Mutations in an antibody Fv modelled against a Vibrio cytoskeletal protein

The starting design was an antibody Fv that sat mainly on loops of the polymer-forming cytoskeletal protein from Vibrio ishigakensis. Nothing was assayed; all structures and effects on binding were a model's predictions.

Target sequence: MVEQGNILGDLIVSDRYELLGMCTGNVIVQRNSVLYLYGIVSKSITLEPGSKAFIQGIVGGDIINNGGHYSITGSVLGNIIEPSEIE

Starting design: VH: DVQLVESGGGLVQPGGSLRLSCTVSGITYSRYLTTWVRQAPGKGLEYIGYIASSGKTGYADSVKGRFTISKDTSKNTVYLQMNSLRAEDTAVYYCARGDSSEFYMDLWGQGTLVTVSS VL: DIQMTQSPSTLSASVGDRVTITCQSSQNLLSNLLISWYQQKPGKAPKLLIYWASNLESGVPSRFSGSGSGTEFTLTISSLQPDDFATYYCAGLNNKPMWTFGQGTKLEIK

The two are predicted to dock like this:
Amino acid sequence: MVEQGNILGDLIVSDRYELLGMCTGNVIVQRNSVLYLYGIVSKSITLEPGSKAFIQGIVGGDIINNGGHYSITGSVLGNIIEPSEIE
Amino acid sequence: DVQLVESGGGLVQPGGSLRLSCTVSGITYSRYLTTWVRQAPGKGLEYIGYIASSGKTGYADSVKGRFTISKDTSKNTVYLQMNSLRAEDTAVYYCARGDSSEFYMDLWGQGTLVTVSS
Amino acid sequence: DIQMTQSPSTLSASVGDRVTITCQSSQNLLSNLLISWYQQKPGKAPKLLIYWASNLESGVPSRFSGSGSGTEFTLTISSLQPDDFATYYCAGLNNKPMWTFGQGTKLEIK
């Protein structure tokens, strides 16, 4: 799916999603789904297991990684939060 | 209420250095952008740079390499370190702040004057 | 980098007039929600008027409105009041992020 407009509020990404506009809320990238961010996520991106995000735009909040993968060529203004390791 | 107060302005010679402070009083949200914006006498507003609450920074090309923005969260203070000052850096320096998710500046200080004279 | 060009640079108008100030970006913004408008009176700090292109900041009179998309954005004052004589700035955000202000529009009494 390709979105060129604005999304007011939260976005749940399933399958494959290209965001060129601005999402004013949080984004959840569902299990085994892929986000291509060319635009803006105003708040945080959460990556579920097996998800991927290719971040070329701006993230105003955090990247919350719950078992996905990401690459950042743009800007993330918050923190990258990785899962804790327990032994 | 949230207030921003700039300090540290004054007269400095070309090539000199000066550190400005922006002290924030009141309740601060966990996610913010603090920006520095300057205004030369009789001129318009010019963006200088930002610091996010995460510590991430960015700078305008006109000051990159000469100015550094930092913060001390224990003092609720953001700093602008200005080095290699030039006459064209003469301006009133404002700090401004907004929620990092909204990308506009709703809070502004009253400014501090920096004069760089040869 | 994005440049923001305001027009006109100076505008003379009378109380009661409808005035329009335009701001043009050198390239498309990622979103029109990245445009904000500021008012500044002599000797004072700037004050936010409009955020996300068209939303009024709390306490701003309803005679102010903003609109636009793509590369062209406008601030309109529907019926000018004495308190509105000031300098107005637009600001846009690029993808770095980096804010760029327009040159300003000085609104003067005719």

Numbering was sequential along each chain. VH Phe103 lay against target Met22, Ile40, Ser42 and Ile58. Nearby, CDR-L1 covered target Asn6, Met22 and Ile40, while VH Leu33, VH Tyr50 and VL Pro97 gathered around target Leu77. This design was the first reference, the running best against which mutations were compared.

Mutating VH Thr57 to Ile left the ranking about level. Neither side chain made lasting target contact from this CDR-H2 position.

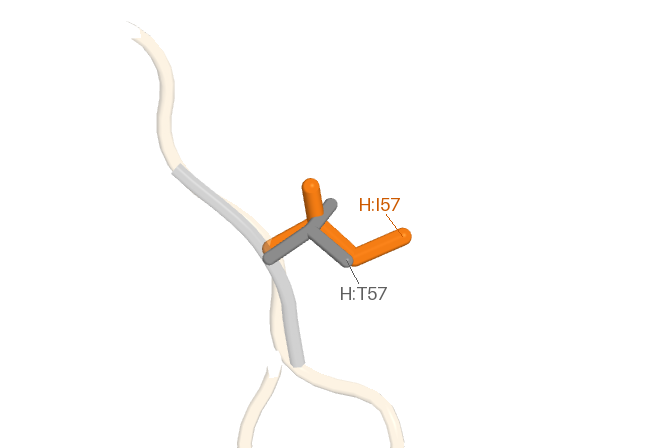
VH Thr57 to Ile, with no target residue near enough to draw; close-ups show old side chains gray, new ones orange and target residues blue. Each close-up shows one of several predicted models, with close polar atoms joined by dashes; the description keeps to bonds found in a majority of the models.

The design combining VH Ala52 to Tyr, VL Ser31 to Asn and VL Leu34 to Ile ranked lower. The tyrosine reached target Gly60 and Leu77, but VH Ser100 and VH Leu33 lost their respective contacts there, suggesting crowding. VL Asn31 lacked the serine's hydrogen bond to target Asn6, while VL Ile34 still met target Ile40.

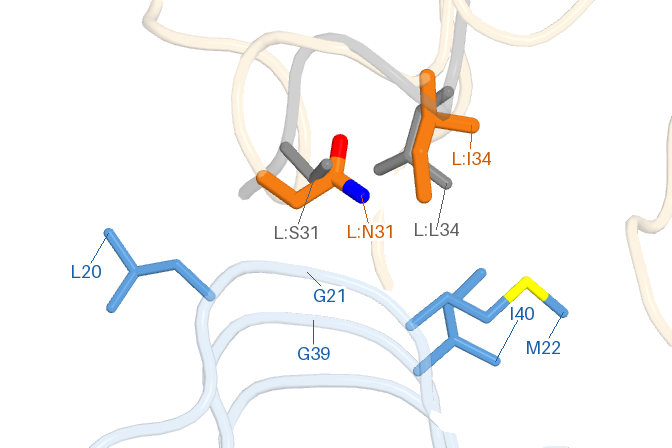
VL Ser31 to Asn and Leu34 to Ile near target Leu20, Gly21 and Ile40, with the old binder overlaid on the new pose.

Together, VH Tyr50 to Ser, VH Ser54 to Tyr and VL Pro97 to Ser were predicted to diminish binding. Both new serines gave up packing against target Leu77, and VH Tyr54 lacked the hydrogen bond to its backbone. Added CDR-L3 hydrogen bonds to target Gln56 and Ser75 apparently did not compensate.

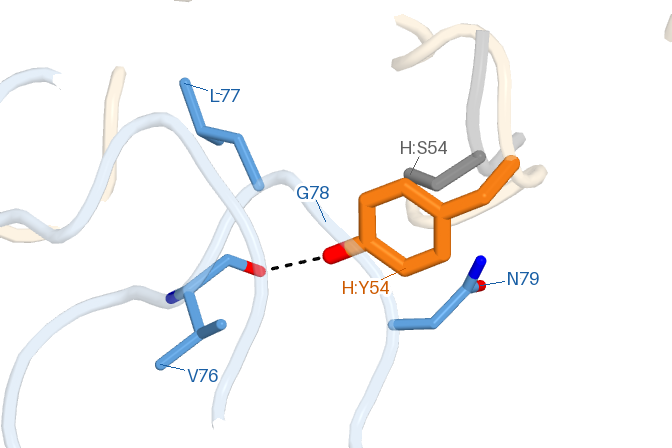
VH Ser54 to Tyr beside target Leu77, Gly78 and Asn79.

With VH Arg31 to Lys, VL Leu34 to Val and VL Ala53 to Ile, predicted binding hardly changed. The salt bridge to target Asp62 disappeared, the valine only grazed the surface, and VL Ile53 stayed clear. New packing by VL Leu30 and VL Asn95 against target Ile58 may have offset the losses.

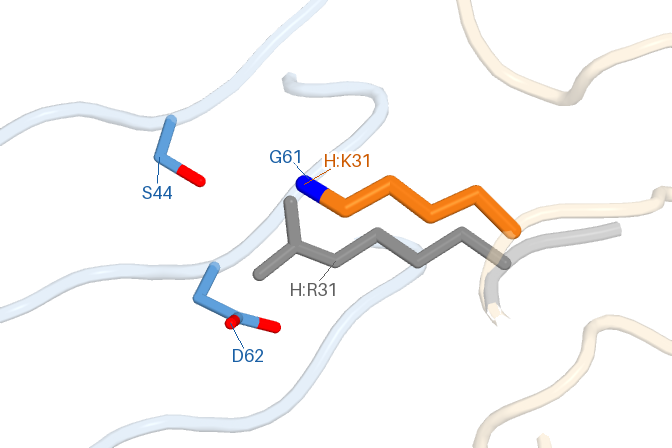
VH Arg31 to Lys near target Gly61 and Asp62.

A design carrying VH Ser101 to Thr, VL Leu30 to Gln and VL Leu34 to Phe ranked lower. The polar glutamine lost the leucine's packing against target Ile40, and the threonine only brushed target Ser42. The Fv shifted, parting VH Phe103 from target Met22 and breaking CDR-L1 hydrogen bonds to target Asn6.

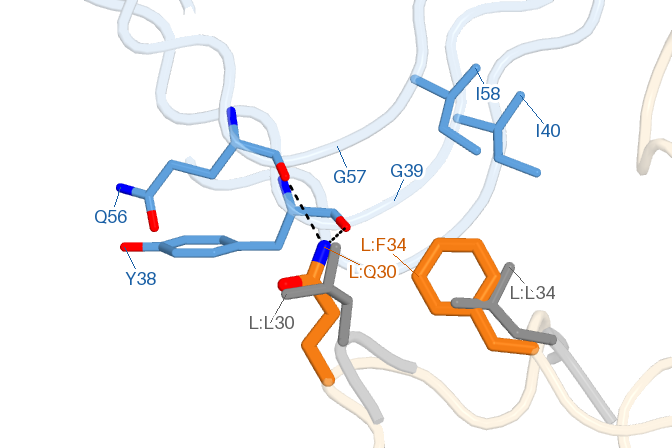
VL Leu30 to Gln and Leu34 to Phe near target Tyr38 and Ile40, with the old binder overlaid on the new pose.

Changing VH Arg31 to Ala, VH Ala52 to Ser and VL Ser31 to Arg gave a similar rank to the reference. The Fv moved, and the mutated positions lost their links to target Asp62 and Asn6. Perhaps in compensation, VH Ser52 and VH Lys56 hydrogen-bonded to the target backbone at Leu77 and Gly78, respectively.

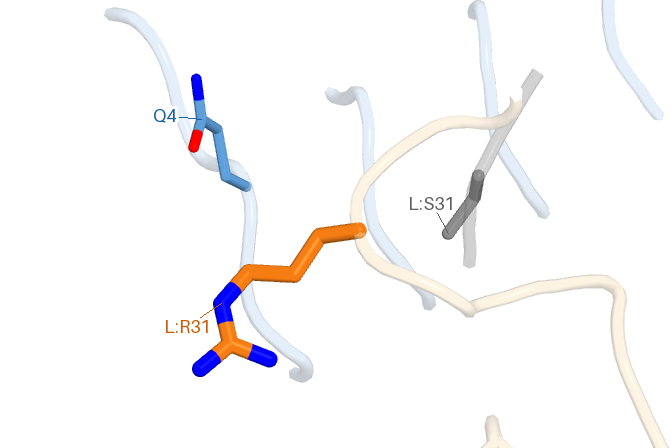
VL Ser31 to Arg near target Gln4, with the old binder overlaid on the new pose.

In CDR-L3, VL Asn95 to Met and VL Pro97 to Val were predicted to boost binding. The methionine lay across target Gly39, Ile40, Gly57 and Ile58, where asparagine had only skimmed Ile58. The valine kept contact with target Leu77 and added Ile58. Broader nonpolar coverage seemingly outweighed lost hydrogen bonds to target Ser42 and Ser75. This design became the reference.

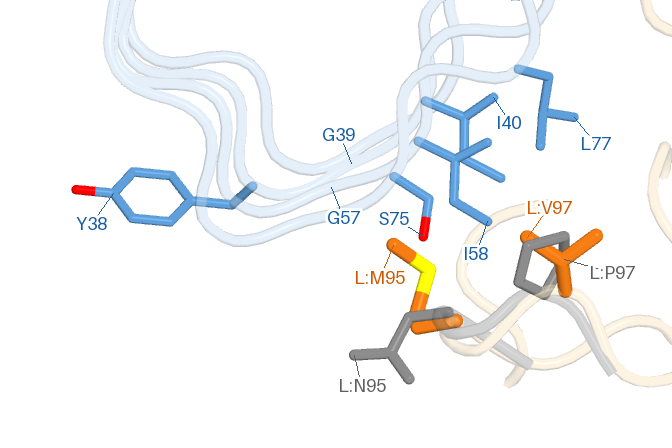
VL Asn95 to Met and Pro97 to Val with target Ile40, Ile58 and Leu77.

Pairing VH Arg31 to Lys with VL Leu33 to Ile made little difference to the ranking. Here lysine preserved the salt bridge to target Asp62. The isoleucine still covered target Met22, although CDR-L1 lost some contact with target Asn6.

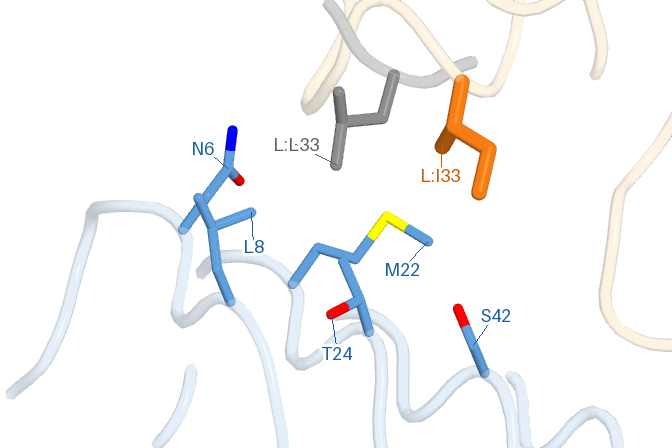
VL Leu33 to Ile near target Asn6 and Met22.

The mutations VH Arg31 to Asn, VL Asn32 to Phe and VL Val97 to Ser were predicted to diminish binding. They removed, respectively, the salt bridge to target Asp62, a hydrogen bond to target Asn6, and packing against target Ile58 and Leu77. Earlier designs had tolerated losing that bridge, making the VL changes the likelier cause.

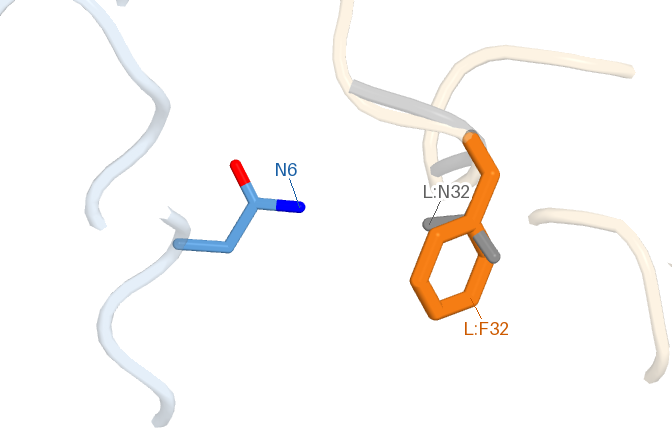
VL Asn32 to Phe beside target Asn6.

With VH Ser54 to Met, VH Ser100 to Arg and VL Asn94 to Tyr, the design ranked far lower. The serines had hydrogen-bonded to the target backbone at Leu77 and Gly60, whereas all three larger replacements made only glancing contact. VH Tyr50 also left target Leu77, suggesting that the added bulk disturbed the fit.

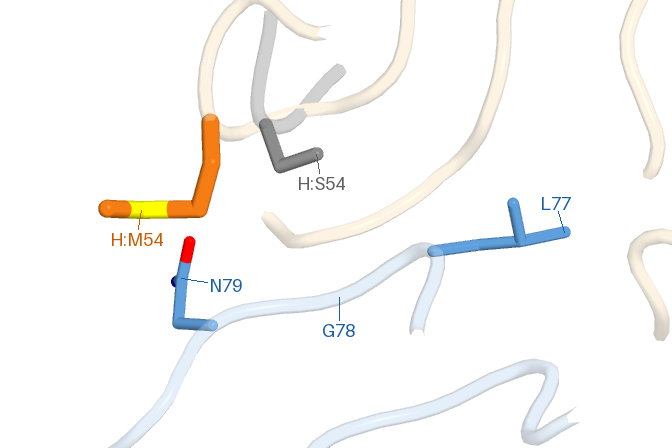
VH Ser54 to Met beside target Leu77, Gly78 and Asn79.

On its own, VL Leu34 to Gly was predicted to diminish binding. Packing against target Ile40 vanished both here and at VL Leu30. A side chain at this position probably supported CDR-L1 as well as covering the target.

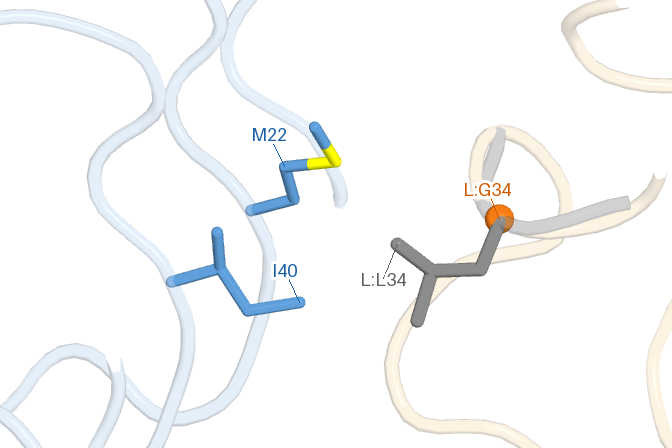
VL Leu34 to Gly near target Met22 and Ile40.

The design with VH Lys56 to Ile and VH Phe103 to Asp ranked far lower. The lysine had rested against target Ser75, and the phenylalanine against the patch containing target Met22, Ile40 and Ile58. The mutant could not be placed reliably, so its contacts were unknown. Putting a charge against that hydrophobic patch was the likelier cause, though neither mutation was isolated.

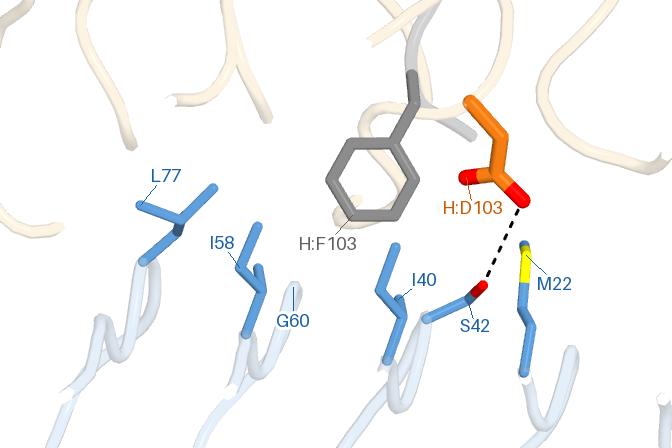
VH Phe103 to Asp with target Met22, Ile40, Ser42 and Ile58.

Mutating VL Asn94 to Gly was predicted to boost binding. Both residues only grazed target Ile58, and VL Met95 lost packing against target Gly39 and Ile40, so the contacts did not explain the gain. Glycine may have eased the CDR-L3 backbone. The mutation joined the reference.

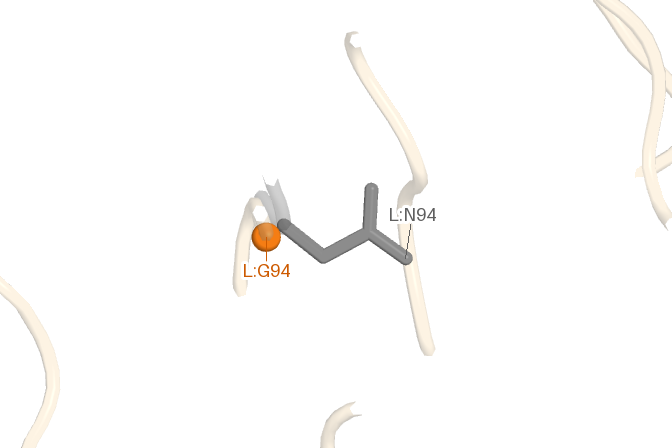
VL Asn94 to Gly, with no target residue near enough to draw.

Changing VH Ser54 to Ala left predicted binding about the same. Alanine stayed against target Gly78 without the hydrogen bond to the target Leu77 backbone, suggesting that small size mattered more than the hydroxyl.

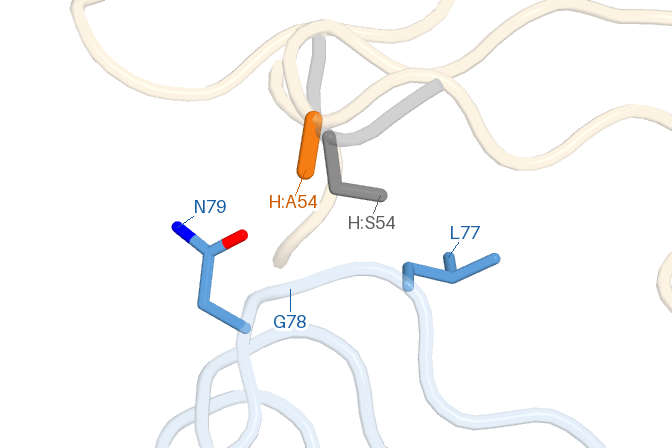
VH Ser54 to Ala beside target Leu77, Gly78 and Asn79.

A design combining VH Arg31 to His, VH Tyr50 to Leu and VH Ala52 to Ile ranked far lower. The histidine still engaged target Asp62, and the isoleucine target Leu77. However, VH positions 33, 50 and 54 all lost contacts with that leucine. Removing the aromatic ring while enlarging its neighbor may have disrupted the pocket.

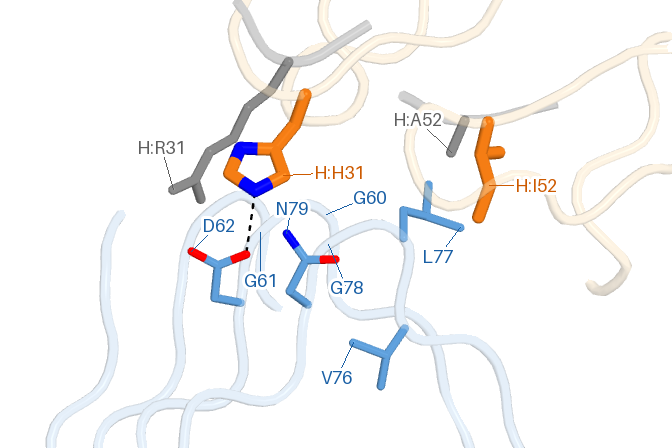
VH Arg31 to His and Ala52 to Ile near target Asp62, Leu77 and Gly78.

With VH Ala52 to Ser, VH Ser100 to Val and VL Leu34 to Val, the design ranked higher. VH Ser52 kept the packing against target Leu77 and added a hydrogen bond to its backbone. VH Val100 traded a hydrogen bond to target Gly60 for packing against Gly60 and Leu77. VL Val34 drew back from target Met22 and Ile40, while VL Leu93 reached target Ile58. No mutation could be credited alone, and all three were kept.

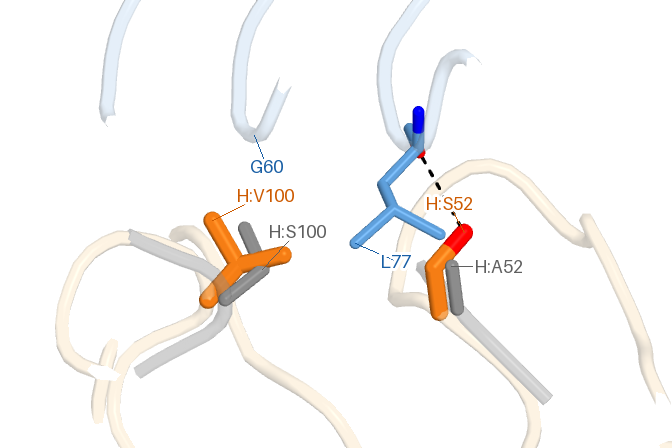
VH Ser100 to Val and Ala52 to Ser with target Gly60 and Leu77.

This design was the best overall and ranked far higher than the start, with a confidently predicted interface. It carried VH Ser52 and Val100, and VL Val34, Gly94, Met95 and Val97.

Final design: VH: DVQLVESGGGLVQPGGSLRLSCTVSGITYSRYLTTWVRQAPGKGLEYIGYISSSGKTGYADSVKGRFTISKDTSKNTVYLQMNSLRAEDTAVYYCARGDVSEFYMDLWGQGTLVTVSS VL: DIQMTQSPSTLSASVGDRVTITCQSSQNLLSNLVISWYQQKPGKAPKLLIYWASNLESGVPSRFSGSGSGTEFTLTISSLQPDDFATYYCAGLGMKVMWTFGQGTKLEIK

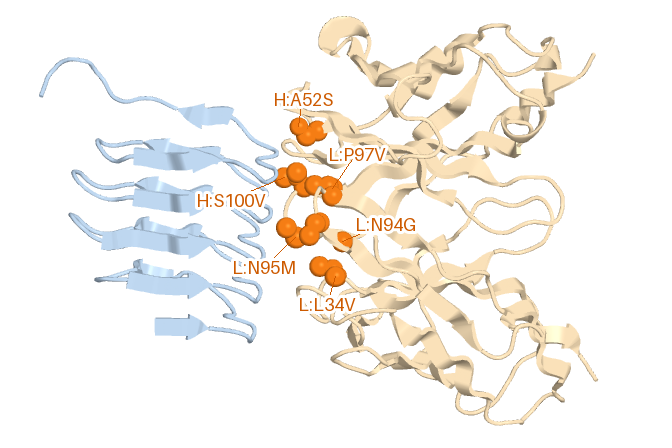
The final complex, with the target pale blue, the binder pale orange and side chains that differ from the start as orange spheres.

Overall, the predictions favored nonpolar coverage of target Met22, Ile40, Ile58 and Leu77. Aromatic VH Phe103 and Tyr50 carried this interface with aliphatic VH Leu33 and Val100 and VL Leu30, Leu33, Leu93 and Val97. Small residues suited VH 52 and 54, beside the target backbone. CDR-L3 did best with VL Gly94 and the VL Met95 and Val97 pair, although the methionine was not among the final contacts. At the edges, polar VL Ser31 and Asn32 hydrogen-bonded to target Asn6, while the VH Arg31 salt bridge appeared dispensable.

The predictions disfavored glycine at VL 34, where leucine or valine served. On the less certain evidence of combined mutations, they also argued against charge at VH 100 or 103, bulk at VH 52 or 54, loss of the ring at VH 50, and polar residues at VL 30 or 97.